The target was a PqqD family protein from Micromonosporaceae.

Target sequence: MTGAAEPVYRVAPAGTAWRRAGDEIVVLDTTSSVYFGLDRSGALLWTRLVDGATSTELVAALTADTPVPAERAVADVRRFLDALLHHGLIQST

Starting nanobody, numbered sequentially: QVQLQESGGGLVQAGGSLRLSCAASGSIQDTSSMGWYRQAPGKQRELLASIMRFVSPSYADSVKDRFTISRDNAKNTVYLQINSLKPEDTAVYYCNSLARTKTGEVISYWGQGTQVTVSS

Co-folded model of the target and the binder:
Amino acid sequence: MTGAAEPVYRVAPAGTAWRRAGDEIVVLDTTSSVYFGLDRSGALLWTRLVDGATSTELVAALTADTPVPAERAVADVRRFLDALLHHGLIQST
Amino acid sequence: QVQLQESGGGLVQAGGSLRLSCAASGSIQDTSSMGWYRQAPGKQRELLASIMRFVSPSYADSVKDRFTISRDNAKNTVYLQINSLKPEDTAVYYCNSLARTKTGEVISYWGQGTQVTVSS
């Protein structure tokens, strides 16, 4: 394998609240009081992150829903995860 | 490798408005998010607003009705419109870019900051 087992990402159990609003999700970082409105694609990925997901699984979910080139989906998922980790909204194990 | 330059700060009366700008240059193609933070003397730096893929522009609750973040991709510039300013908004305002380096490291890049001073 290309290193150790692929990281599993999941919604941070403390400091993060969220609810669905239509096909979108609103996330609140309760420590900063910042709201993040996830669009349809973001909500799709977030739903997987609630249960725990690898980047590979997230890319598969995104490409199954949205007709984009695989390389773009990989980059978009990577950037999304980097940003969510930075803001403390998700964690990896 | 990412350089950020803020502008648009200054002295303004309470109730006034300013438009802050952040011009980004360098290795910007692998940017995950851009945002605005502020830091008042003796306070921790706080996130005010951010823009990222799959997320509508995001705001701290304290500013969501008064501040608007936007982006001009042609100019590689992010703006923060700050309206209905209060003396409590006095701070240094910083632009931030989160980007991955060529070696795979995720780094926050910061501008020099621009001072906003709101007089009563």

Nothing was tested at the bench, and all structures and effects on binding are a model's predictions.

The first mutant changed R to I at position 53 and S to R at position 56, both in the binder's CDR2. It was favored by the calculation over the starting design and became the baseline. I53 gave up a salt bridge to target D76 but lay against D76, R79 and F80. R56 kept the backbone hydrogen bond to target G37 and added a salt bridge to E24. Either substitution could have supplied the gain.

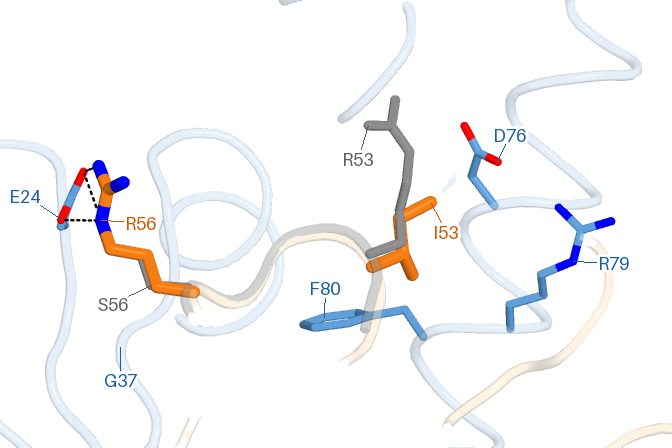
R to I at position 53 and S to R at position 56 near target E24, G37, D76, R79 and F80, with old side chains gray, new ones orange and target residues blue. Here and below, any dashes link polar atoms that lie close in one sampled model; only those that persist from model to model count as bonds in the text.

Changing S to E at position 32 and S to I at position 33 in CDR1, with I to W at position 53, was strongly disfavored. Binder position 32 lost its hydrogen bond to target D82, a carboxylate that may have repelled the glutamate. I33 found no stable partner, and W53 no longer reached target F80.

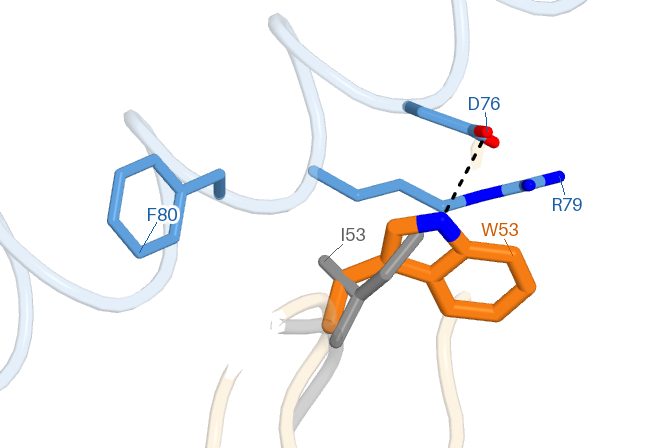
I to W at position 53, with target D76, R79 and F80.

The calculation also strongly disfavored S to W at position 32 combined with two CDR3 substitutions, L to Y at position 98 and R to Y at position 100. W32 and Y100 both met target H86, but Y98 lost steady contact, and the hydrogen bond and salt bridge to target D82 disappeared. The binder shifted, losing contacts with target strand residues S33, V34 and F36, which suggested that the three aromatics fitted poorly together.

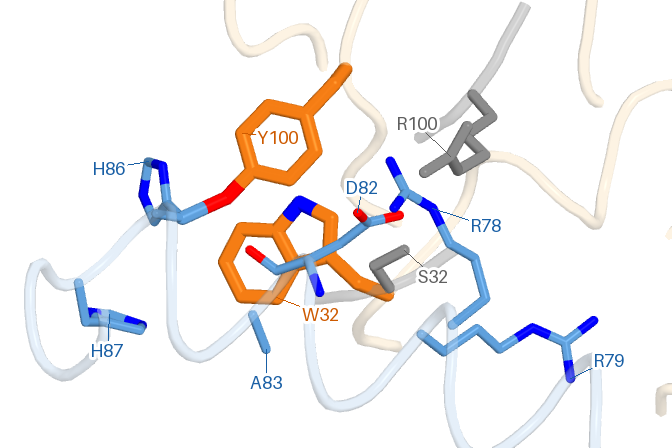
S to W at position 32 and R to Y at position 100, with target R78, D82, A83 and H86.

A mutant with S to I at position 32 and V to L at position 106, in CDR3, was disfavored. I32 touched target R79, D82 and A83, and L106 settled against D82. The added packing may not have offset the lost hydrogen bond between binder S32 and target D82.

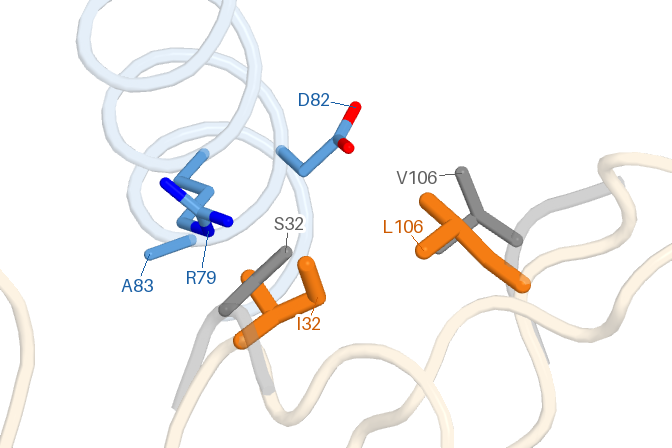
S to I at position 32 and V to L at position 106, with target R79, D82 and A83.

Pairing S to Y at position 32 with F to L at position 54, in CDR2, was disfavored as well. F54 had filled a pocket lined by target S41, G42, L45, L62, D76 and F80. Leucine kept the backbone hydrogen bond to target D39 but reached only G42 and F80. An underfilled pocket was a plausible cause, although Y32 also lost the hydrogen bond to target D82.

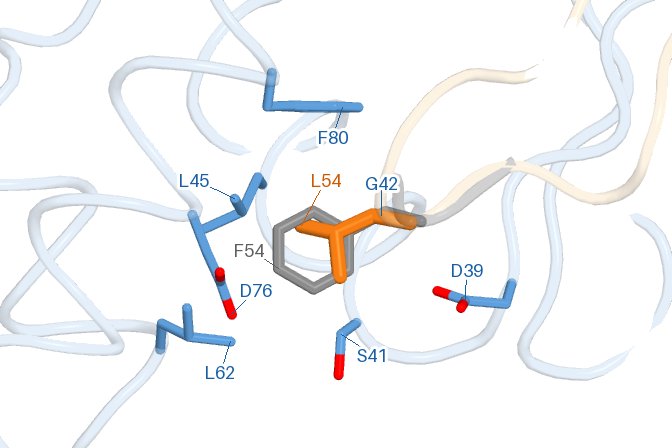
F to L at position 54, with target G42, L45, L62 and F80.

With F to A at position 54 and S to G at position 58, both in CDR2, the design was strongly disfavored. Alanine held the backbone bond but touched only target S41 and F80 in the pocket, while G58 lost most of the contact with target F36. Both probably left hydrophobic surface uncovered.

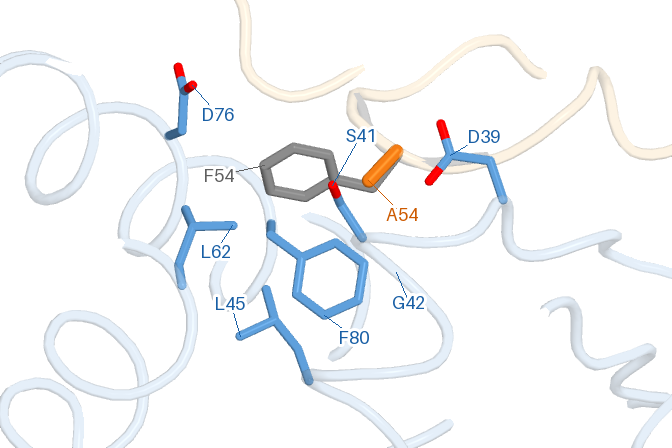
F to A at position 54, with target D39, S41, L45 and F80.

The next mutant carried S to V at position 33, V to A at position 55 and G to D at position 104, one in each CDR. The calculation favored it, making it the baseline. V33 rested on target A83 and H86, and D104 formed a salt bridge with target R78. A55 kept target L38 but released F36, while binder M52 moved from target F36 and H87 to F80 and L84, perhaps using the freed space. The individual contributions were not separable.

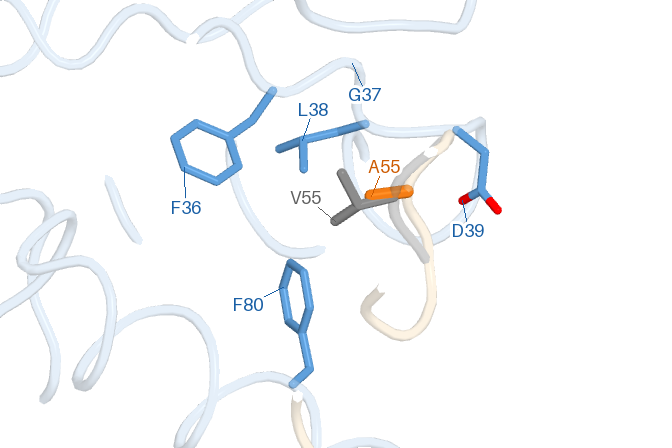
V to A at position 55, with target F36, L38 and F80.

Together, I to D at position 53, F to T at position 54 and N to H at position 96, in CDR3, were strongly disfavored. The binder could not be placed reliably, so its new contacts were unknown. Plausible causes included losing the pocket-filling ring, placing an acid beside target D76 and disturbing the hydrogen bond from binder N96 to target H86.

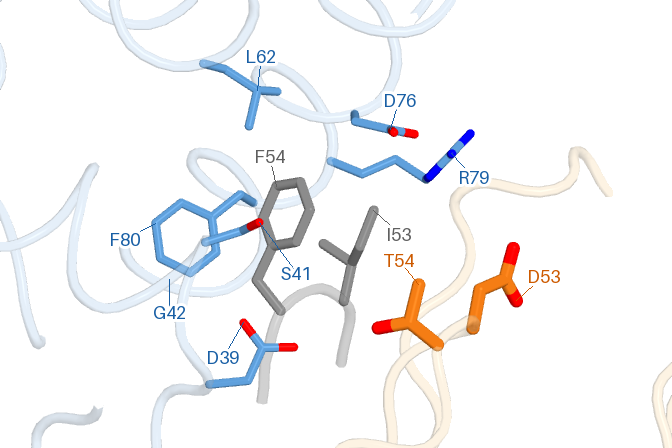
F to T at position 54 and I to D at position 53, overlaid on the baseline pose near target D76, R79 and F80.

The combination of S to A at position 58 and T to D at position 101, in CDR3, was favored and carried forward. A58 lay against target F36 as serine had, and neither residue at position 101 made a lasting contact. The contacts did not explain the gain.

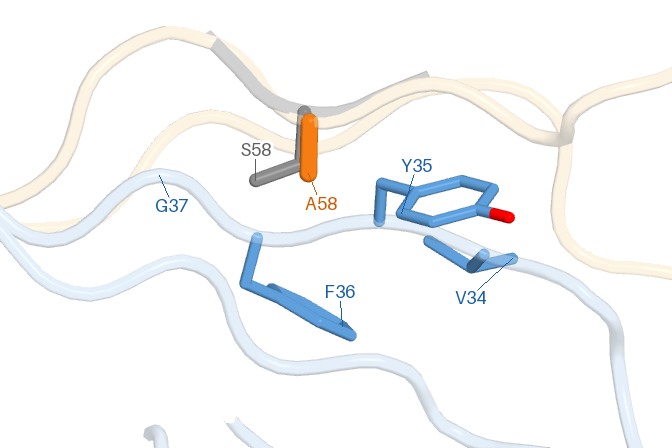
S to A at position 58, with target V34, Y35, F36 and G37.

The calculation was indifferent to T to S at position 103 with S to N at position 108, and the baseline stood. Both CDR3 sites were peripheral: before and after, position 103 had no steady partner and position 108 only grazed target H86.

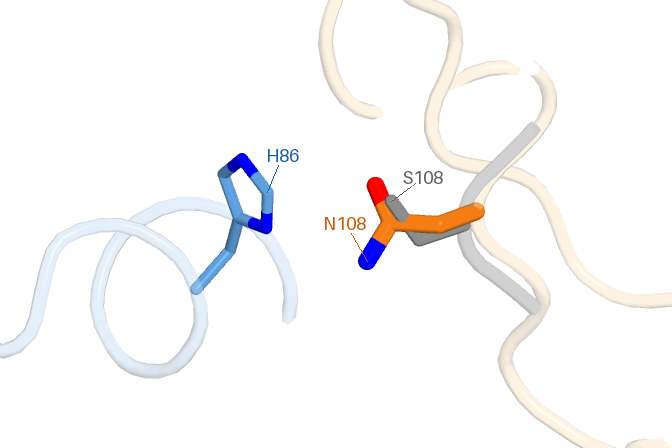
S to N at position 108, with target H86.

Substituting I to S at position 53 and V to L at position 106 was neither favored nor disfavored, and was not retained. Serine gave up most of the packing on target D76, R79 and F80, while L106 met D82 and binder S32 regained its hydrogen bond there. Either these effects offset each other or isoleucine's packing mattered little.

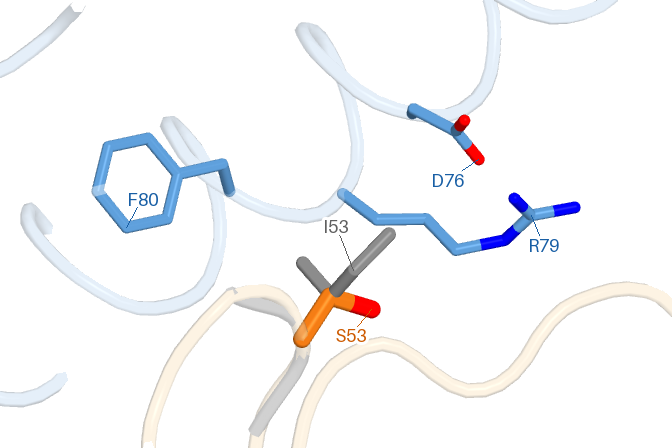
I to S at position 53, with target D76, R79 and F80.

A mutant with S to I at position 32, A to Q at position 99 and D to E at position 104 was favored by the calculation and became the baseline. Where serine had touched only target R79, I32 also covered D82 and A83. In CDR3, Q99 made no stable contact and E104 preserved the salt bridge to target R78. I32 had earlier appeared in a disfavored mutant, but here it had different companions and replaced a serine with no hydrogen bond to lose, which may explain the difference.

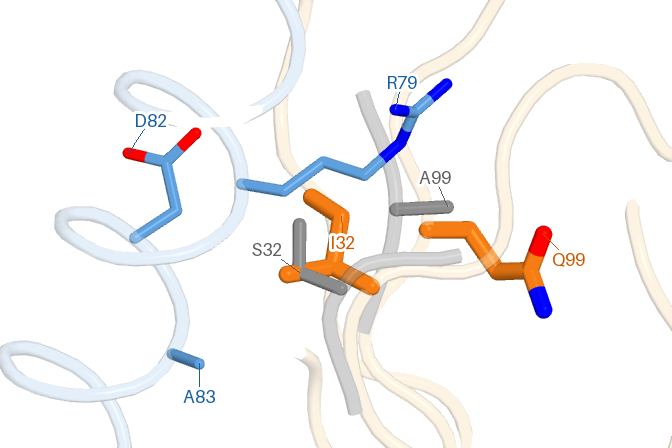
S to I at position 32 and A to Q at position 99, with target R79, D82 and A83.

Introducing I to K at position 32, I to R at position 53 and S to D at position 108 was strongly disfavored. K32 lost isoleucine's packing and merely brushed target R79, and binder D30 lost its salt bridge to that arginine. R53 paired with target D76 again but approached R72, while D108 stayed marginal. Lost packing and repulsion from the target's arginines were likely contributors.

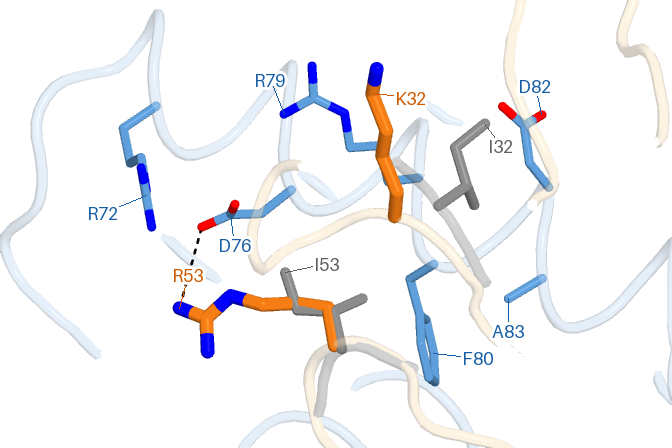
I to R at position 53 and I to K at position 32, with target R72, D76, R79 and D82.

Changing V to A at position 33, A to V at position 55 and E to G at position 104 was disfavored. A33 scarcely reached target A83, and G104 could not pair with target R78. V55 regained target F36, while binder M52 withdrew from target F80 and L84. This largely undid the contacts gained earlier through these three positions.

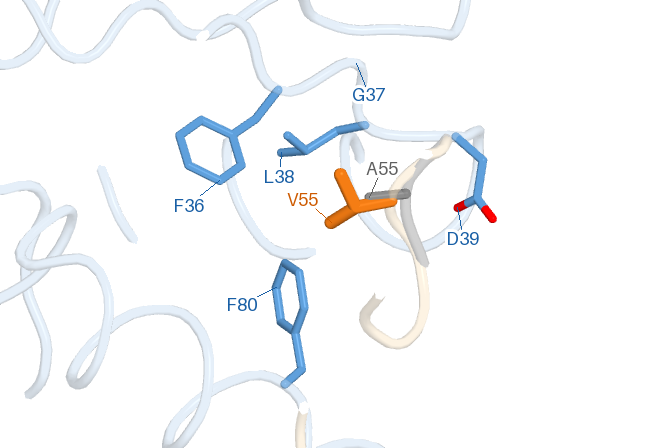
A to V at position 55, with target F36, L38 and F80.

A mutant bearing F to P at position 54, R to T at position 100 and E to Y at position 104 was strongly disfavored, and no dependable binding geometry emerged. Proline lacks both an aromatic ring for the pocket and a backbone NH, and the other substitutions removed the charges that had paired with target D82 and R78. Any of these losses could have contributed.

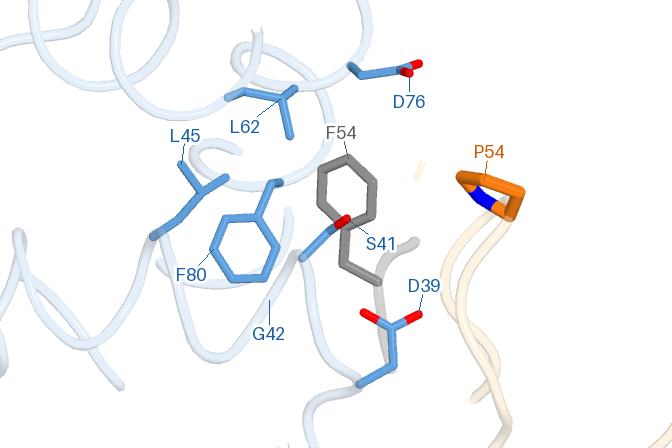
F to P at position 54, overlaid on the baseline pose near target D39, L45, L62 and F80.

For V to A at position 33, M to F at position 52 and K to R at position 102, the calculation showed no preference, and the baseline was kept. In CDR2, F52 retained target F80, A83 and L84 and added F36 and H87. This may have balanced the reduced packing of A33 and the lost contact between binder A55 and target L38. R102, in CDR3, had no steady partner.

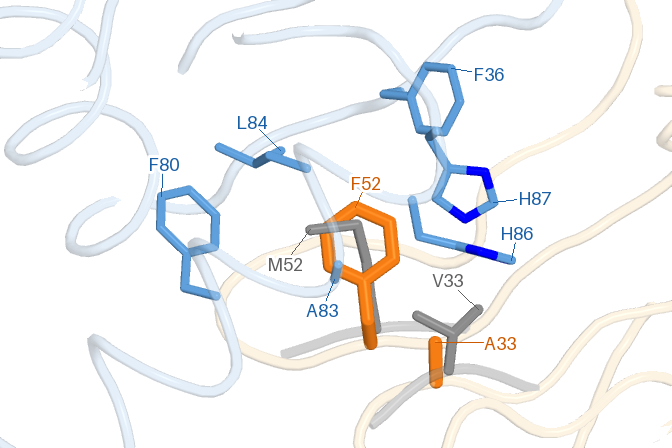
M to F at position 52 and V to A at position 33, with target F36, F80, A83, L84 and H87.

Reverting R to S at position 56 and E to G at position 104 was likewise neutral and was not adopted. The salt bridges to target E24 and R78 vanished, while S56 kept the backbone pairing with target G37 and added another hydrogen bond to it. Neither bridge appeared essential, perhaps because water competes for such charges.

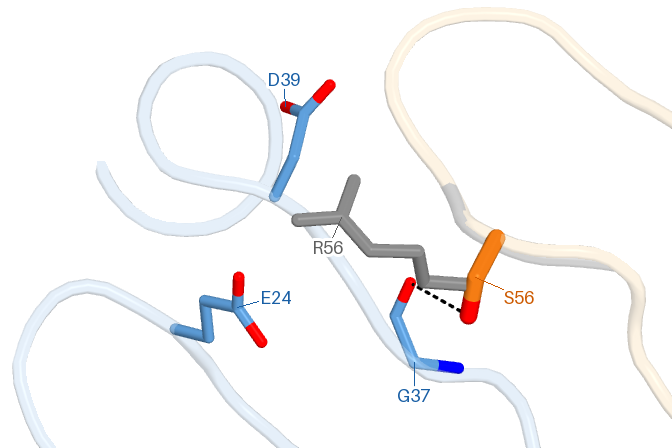
R to S at position 56, with target E24, G37 and D39.

The best design overall was the remaining baseline, which the calculation strongly favored over the start and modelled with a confident interface. It differed from the starting binder by I32, V33, I53, A55, R56, A58, Q99, D101 and E104.

Final sequence: QVQLQESGGGLVQAGGSLRLSCAASGSIQDTIVMGWYRQAPGKQRELLASIMIFARPAYADSVKDRFTISRDNAKNTVYLQINSLKPEDTAVYYCNSLQRDKTEEVISYWGQGTQVTVSS

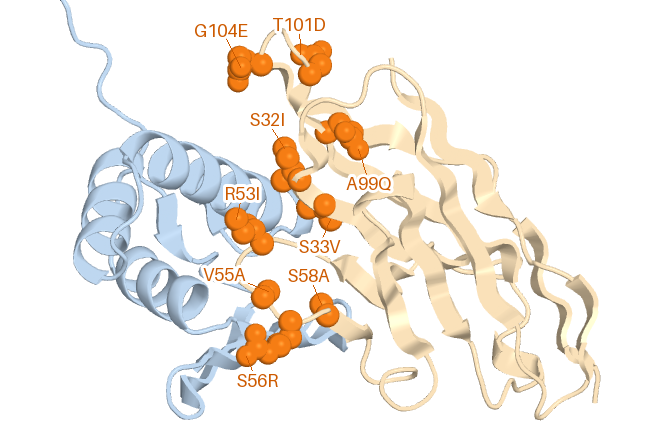
The final complex, with the target pale blue, the binder pale orange and side chains that differ from the start as orange spheres.

Overall, the predictions favored a binder anchored through CDR2, with F54 filling the pocket around target L45, L62 and F80. Every mutant that replaced this phenylalanine was disfavored, although each carried other substitutions. Backbone hydrogen bonds from binder positions 54, 56, 59 and 61 ran along target D39, G37, Y35 and S33. Around this anchor, the preferred design had a large hydrophobic residue at position 52, where phenylalanine was tolerated in place of methionine, alanines at 55 and 58, and an uncharged residue of modest size at 53.

Against the target helix spanning R78 to H87, the predictions favored branched aliphatic residues at binder positions 32 and 33, with isoleucine at 32 depending on context and valine the choice at 33. Binder D30, R100 and E104 complemented target R79, D82 and R78, although the salt bridges from positions 56 and 104 appeared dispensable. The features to avoid, all seen only in combination, were a smaller residue at binder position 54, charged or bulky aromatic residues at 32 and 53, and loss of the arginine at 100.